# Design review: a minibinder against a bacterial DUF4406 domain-containing protein

The starting design was a 63-residue minibinder that met its target, a bacterial DUF4406 domain-containing protein, with an N-terminal loop and two helices. All structures and binding outcomes here were computed, and none came from an assay.

Target sequence: MNRVALKNLETLKRDGRWYLAGPMSGYPDFNRPAFHEAAARLRAQGLIVVNPAEIRGDEDCEWDDWMRAALHCLLGCHAVVFLPGWEFSRGAQLEYMVATGLEMPVFEYRDGEITPLVVQTARRSGGIR

Starting binder: MGFEELTPEGQRDTVRFIKKYGLEIMEVIREHIAKSKSKEDKALFKKALQFLKNFYEFFMAMN

Here is the predicted structure of the unmutated complex.
């Protein structure tokens, strides 16, 4: 899929692959209910959703191994949706850094709705404004 | 960008992870470049590869 052609939001929603990111460790059941709920709602809206909670089971996996698999999946996607609490999740933070560094469109999820995240990705002047 | 917005703990974990697995991630991006049929997609992934390479090299120099 041509990523440049998918920069338009309407085309992205129709044809793009949307990766879900969010906190897992420290939550009941690794926050799977939130991931599955968001995936179901976004899929009902016609989005192609890649839900990492469906890819990994309850097996004992080291954090690094999980993150490597997650990043392989993320790199095959066109946009990322961040669930509530992602700001304090080390895994979601890593995914955020990679996604924004790749200039992937990033969104936040709230109760069935996605809105663009404000991202400060271009600091060529070196100043914060 | 996104890196500067992370918590200090998130920044440290990100640096540790990229130092350890950054070359693997770069290889995955190279596979995407090789598979792309679009000149525009190749350019996008090449830009992404350069970003990650610069990030990796910067933090590998820090120890």
């Amino acid at each position: 899929m041509n990523r440049v052609a998918l920069k338009n939001l309407e085309t992205l929603k129709r044809d793009g692959r949307w990766y879900l990111a969010g906190p897992m460790s420290g939550y009941p059941d690794f926050n799977r209910p939130a991931f599955h709920e968001a995936a179901a709602r976004l899929r009902a809206q016609g989005l192609i959703v890649v839900n990492p909670a469906e890819i990994r089971g309850d097996e004992d996996c080291e954090w690094d191994d999980w993150m490597r698999a997650a990043l392989h999946c993320l790199l095959g996607c066109h946009a990322v949706v961040f669930l509530p609490g992602w700001e304090f999740s080390r895994g979601a933070q890593l995914e955020y850094m990679v996604a924004t560094g790749l200039e992937m469109p990033v969104f936040e999820y709230r109760d069935g709705e996605i809105t663009p995240l404000v991202v400060q990705t271009a600091r060529r002047s070196g100043g914060i404004r | 960008m996104g890196f500067e917005e992370l918590t200090p703990e998130g920044q440290r974990d990100t640096v540790r992870f990229i130092k350890k697995y950054g070359l693997e991630i770069m290889e995955v991006i190279r596979e995407h470049i090789a598979k792309s049929k679009s000149k525009e997609d190749k350019a996008l992934f090449k830009k992404a590869l350069q970003f990650l390479k610069n990030f990796y090299e910067f933090f590998m120099a820090m120890n």

The binder's loop lay against target Phe88, Gln93 and Tyr96. Its first helix ran from the target's charged Arg90 and Asp64 across a hydrophobic surface that included Leu94, Leu71 and Leu75. Its second helix reached the target's N-terminus, Met97 and Leu102.

## Trial 1: p.Arg16Thr

Binder Arg16, in the first helix, formed a salt bridge with target Asp64 while lying near the like-charged target Arg90. With p.Arg16Thr, predicted binding weakened. The variant could not be placed reliably, so loss of the charge pair was only a plausible cause. The starting design remained the current lead.

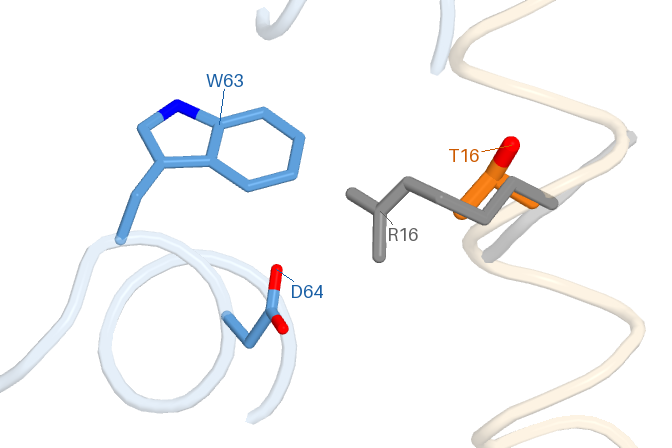
The p.Arg16Thr site, with the old side chain in gray, the new one in orange, and target Trp63 and Asp64 in blue. In every panel, a dashed line is a polar contact in that particular model; some don't hold up in repeat predictions, and the text doesn't count them.

## Trial 2: p.Ala48Lys

Binder Ala48, in the second helix, rested against target Leu102. What p.Ala48Lys did was boost predicted binding greatly, and the variant became the current lead. Lys48 lay along target Leu102 and Met104 and hydrogen-bonded to the backbone of Leu75 and Cys77, suggesting that the site suited a long hydrocarbon stem with a polar tip. The binder also shifted, leaving target Asn2 and pairing its Glu9 with target Arg90.

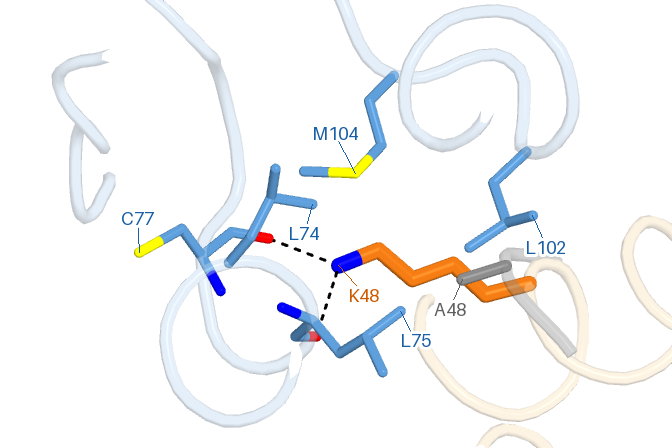
The p.Ala48Lys site with target Leu75, Cys77, Leu102 and Met104, the old binder overlaid on the new pose.

## Trial 3: p.Phe17Leu

Binder Phe17, in the first helix, nestled among target Asp64, Met67, Arg68, Leu71 and Leu94. Following p.Phe17Leu, the binder was predicted to bind far more weakly. In a shifted pose, Leu17 met target Trp63, Arg90 and Leu94, and the binder's loop lost contacts. Leucine probably could not cover the surface that the flat ring had spanned.

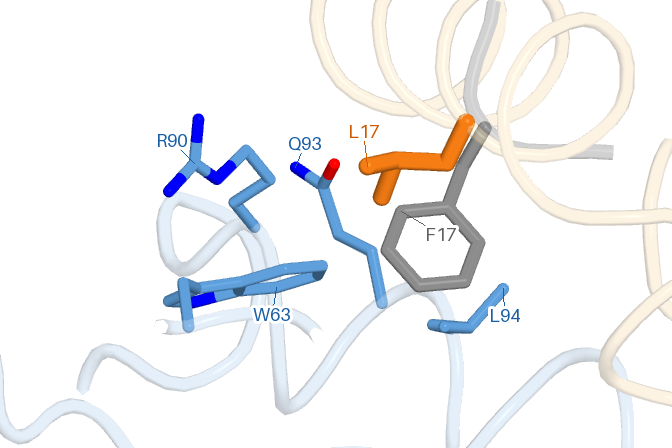
The p.Phe17Leu site with target Trp63, Arg90, Gln93 and Leu94, the old binder overlaid on the new pose.

## Trial 4: p.Asp13Glu

Binder Asp13, in the first helix, touched target Trp63 and formed a salt bridge with target Arg90. Carrying p.Asp13Glu, the binder was expected to attach less firmly. Glu13 kept the bridge, but the second helix lost contacts with target Leu75, Gly76 and His78. The extra methylene may have disturbed how the helices sat.

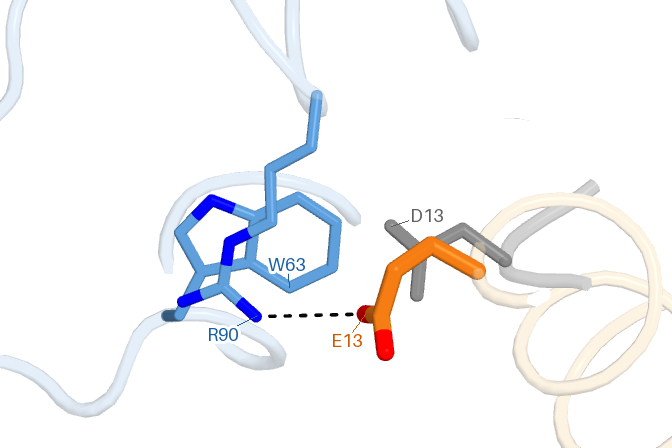
The p.Asp13Glu site beside target Trp63 and Arg90.

## Trial 5: p.Phe17Val

This mutation put a small, branched side chain where binder Phe17 had leaned on target Met67, Leu71 and Leu94. With p.Phe17Val, modelled binding weakened. Val17 only grazed those residues, again suggesting an underfilled site. The contacts did not explain why valine cost less than leucine.

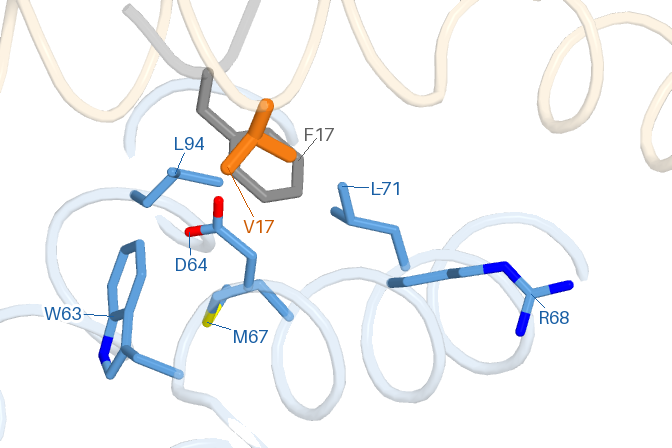
The p.Phe17Val site among target Trp63, Asp64, Met67, Arg68, Leu71 and Leu94.

## Trial 6: p.Ile25Val

Binder Ile25, in the first helix, sat against target Leu75. The effect of p.Ile25Val was to reduce predicted binding sharply. No dependable pose emerged. Removing one methyl group may have loosened a close hydrophobic fit, but the size of the loss went unexplained.

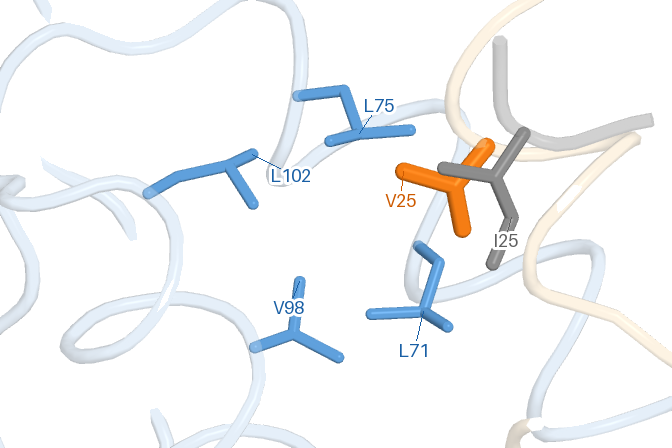
The p.Ile25Val variant overlaid on the earlier pose, with target Leu71, Leu75, Val98 and Leu102.

## Trial 7: p.Arg16Tyr

A neutral aromatic residue replaced binder Arg16, the salt-bridge partner of target Asp64. Following p.Arg16Tyr, the binder bound far more weakly in the prediction. Tyr16 hydrogen-bonded to Asp64, but binder Glu9 lost its bridge to target Arg90. Together with threonine, this suggested that positive charge was useful here despite the nearby target arginine.

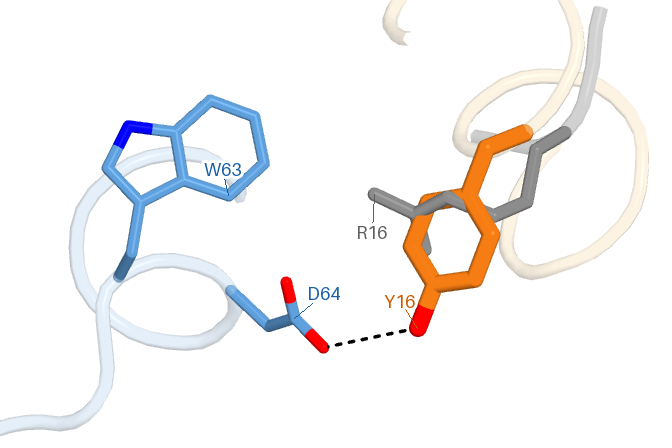
The p.Arg16Tyr site beside target Trp63 and Asp64.

## Trial 8: p.Phe45Leu

Binder Phe45, in the second helix, covered target Gly76. Carrying p.Phe45Leu, the binder was predicted to hold less firmly. Leu45 merely brushed target Leu75, and binder Ile25 lost its contact there. A large ring was probably better able to reach the backbone that glycine leaves exposed.

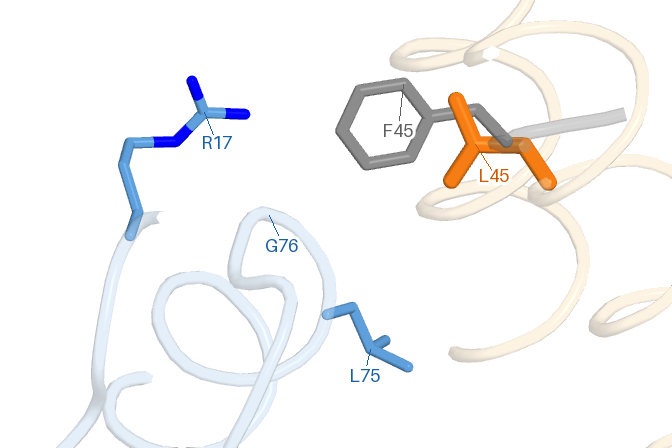
The p.Phe45Leu site with target Arg17, Leu75 and Gly76.

## Trial 9: p.Phe51Asn

Binder Phe51, in the second helix, lay against target Leu102 and Glu103. With p.Phe51Asn, predicted binding improved, and the mutation joined p.Ala48Lys in the current lead. Asn51 kept both contacts and added a hydrogen bond to the backbone of Leu102. An amide likely suited this partly polar spot better than a nonpolar ring.

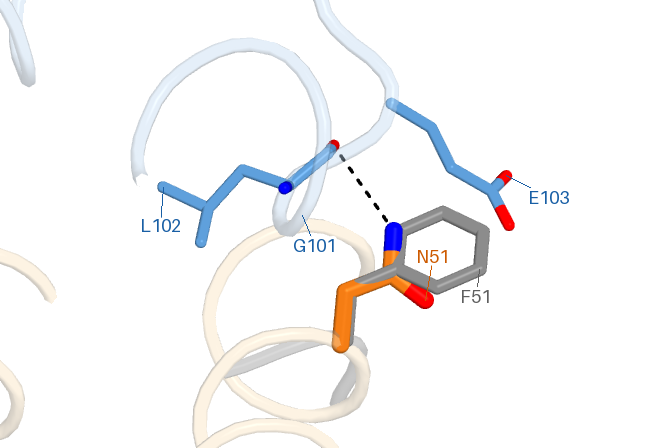
The p.Phe51Asn site beside target Gly101, Leu102 and Glu103.

## Trial 10: p.Phe17Arg

A flexible, charged side chain replaced binder Phe17 against target Met67, Arg68, Leu71 and Leu94. What p.Phe17Arg did was reduce computed binding severely. The variant's placement was uncertain, but burying a positive charge in a hydrophobic site flanked by target arginines would likely be costly.

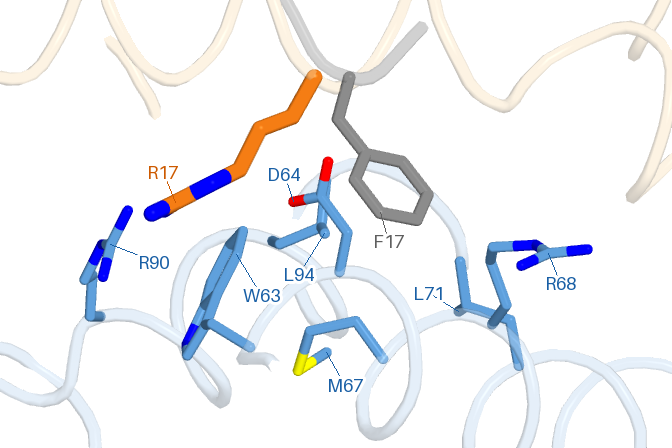
The p.Phe17Arg variant overlaid on the earlier pose, with target Met67, Arg68, Leu71, Arg90 and Leu94.

## Trial 11: p.His32Ala

Binder His32, late in the first helix, touched target Gly76. Following p.His32Ala, the binder was expected to bind more weakly. Ala32 made no lasting contact, and binder Asp41 and Leu44 parted from target Arg17 and His78, respectively. Histidine's bulk may have steadied this end of the interface.

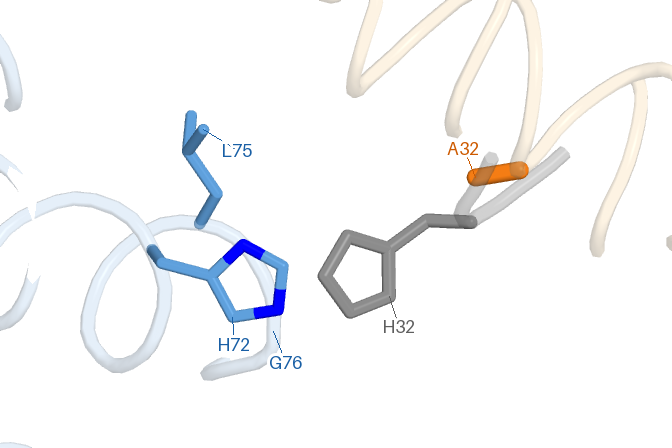
The p.His32Ala site with target His72, Leu75 and Gly76.

## Trial 12: p.Met1Ser

Binder Met1, at the start of the loop, only skimmed target Gln120. Carrying p.Met1Ser, the binder was predicted to attach more firmly, and the mutation was added to the current lead. Ser1 scarcely reached target Thr100, but the backbone of binder Gly2 now hydrogen-bonded to it. Binder Glu5 also gained hydrogen bonds to target Tyr96 and the Gln120 backbone. The benefit seemed indirect, arising from a better-seated loop.

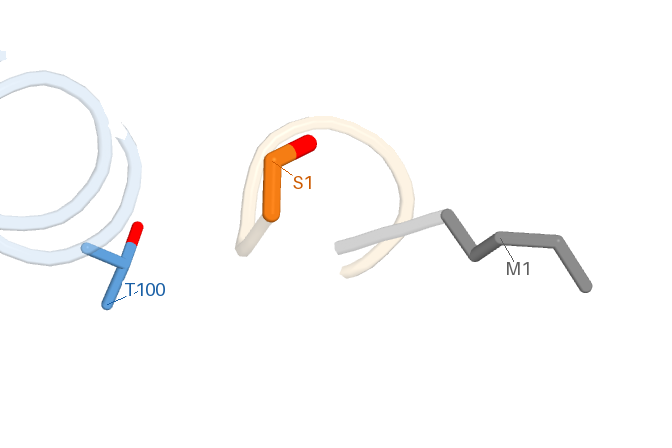
The p.Met1Ser site with target Thr100, the old binder overlaid on the new pose.

## Trial 13: p.Phe3Val

Binder Phe3, also in the loop, rested on target Met97. With p.Phe3Val, predicted binding weakened. Val3 met target Tyr96 instead, and the newly gained hydrogen bonds of binder Gly2 and Glu5 disappeared. The ring had probably anchored the loop where those bonds could form.

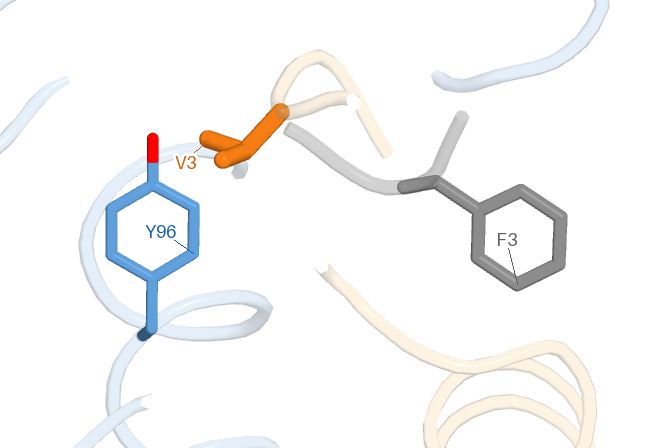
The p.Phe3Val site with target Tyr96, the old binder overlaid on the new pose.

## Trial 14: p.Lys48Tyr

Binder Lys48 crossed target Leu102 and Met104 to reach the backbone of Leu75 and Cys77. In essence, p.Lys48Tyr left predicted binding about as it was, and the current lead kept lysine. Tyr48 preserved both hydrophobic contacts and the Cys77 hydrogen bond, implying that reach and a polar tip mattered more than charge.

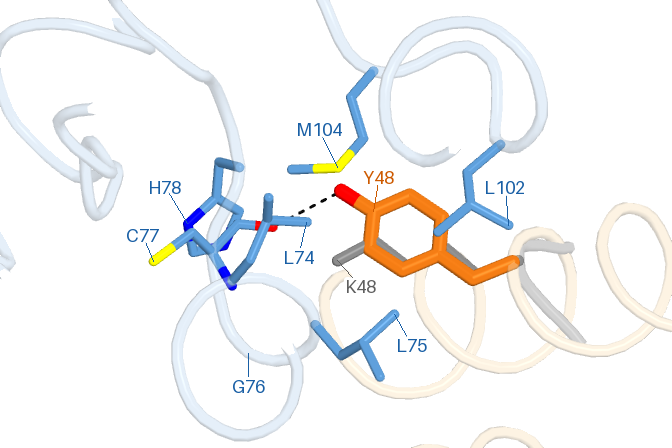
The p.Lys48Tyr site among target Leu75, Cys77, His78, Leu102 and Met104.

## Trial 15: p.Tyr21Asp

Binder Tyr21, in the first helix, lay against target Asp64 and Arg68 and hydrogen-bonded to the former. Following p.Tyr21Asp, the binder was modelled as binding far more weakly. Asp21 formed a salt bridge with Arg68 but brought negative charge close to Asp64. Repulsion and the missing ring probably outweighed the new pair.

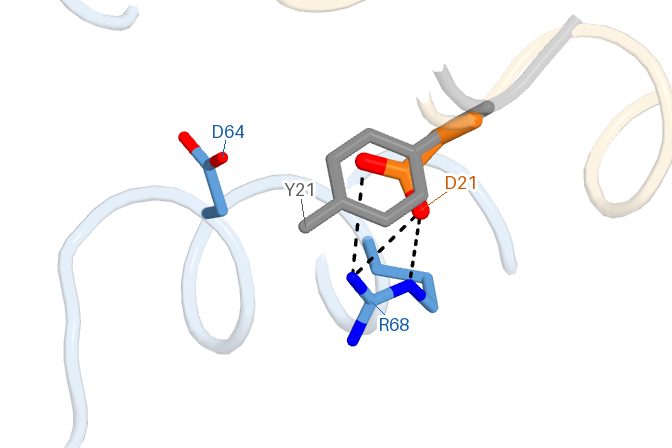
The p.Tyr21Asp site beside target Asp64 and Arg68.

## Trial 16: p.Thr7Ser

Binder Thr7, in the loop, touched target Phe88 and Gln93, hydrogen-bonding to the latter through both backbone and side chain. Carrying p.Thr7Ser, the binder was expected to attach about as firmly, and threonine stayed. Ser7 kept the hydrogen bonds without the packing, so the methyl group appeared dispensable.

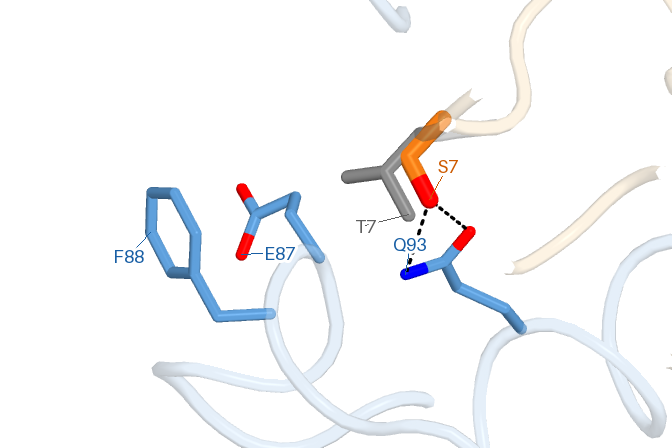
The p.Thr7Ser site with target Glu87, Phe88 and Gln93.

## Trial 17: p.Gly10Gln

Binder Gly10, early in the first helix, made only glancing contact with target Gln93. With p.Gly10Gln, computed binding weakened. Gln10 pressed against Gln93 and hydrogen-bonded to it, but binder Gly2 and Glu5 lost their hydrogen bonds to the target. The added bulk may have unseated the loop.

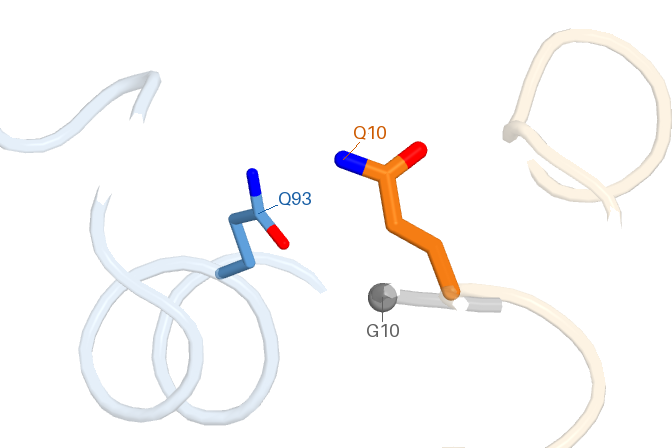
The p.Gly10Gln site beside target Gln93.

## The final design: p.Met1Ser/p.Ala48Lys/p.Phe51Asn

The best design overall came from trial 12. It was predicted to bind far better than the start, and its interface was modelled with confidence.

Final binder: SGFEELTPEGQRDTVRFIKKYGLEIMEVIREHIAKSKSKEDKALFKKKLQNLKNFYEFFMAMN

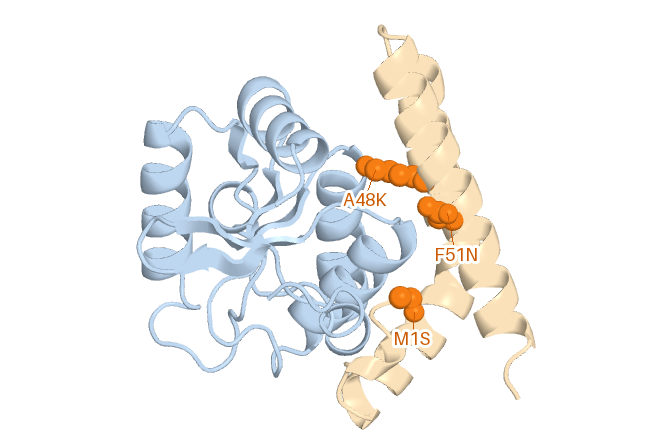
The whole final complex, with the target in pale blue, the binder in pale orange and the side chains that differ from the start as orange spheres.

## What this target wants from a binder

The predictions favored a first helix with large hydrophobic side chains at its centre: Phe17 against target Met67, Leu71 and Leu94, Tyr21 across target Asp64 and Arg68, and Ile25 on target Leu75. Beside these, they preferred a short acid at binder position 13 for target Arg90 and a positive charge at 16 for target Asp64.

Farther along, they favored rings at binder positions 32 and 45 over target Gly76. Hydrogen bonds to the target backbone also appeared valuable, made by a long, polar-tipped residue at binder position 48 and an amide at 51. The binder's loop fared best with serine at 1 and phenylalanine at 3, and either threonine or serine served at 7.

The changes predicted to be most worth avoiding were leucine or arginine at binder position 17, valine at 25, tyrosine at 16 and aspartate at 21. Glutamine at 10 was also disfavored, its new hydrogen bond apparently failing to repay the contacts lost in the loop.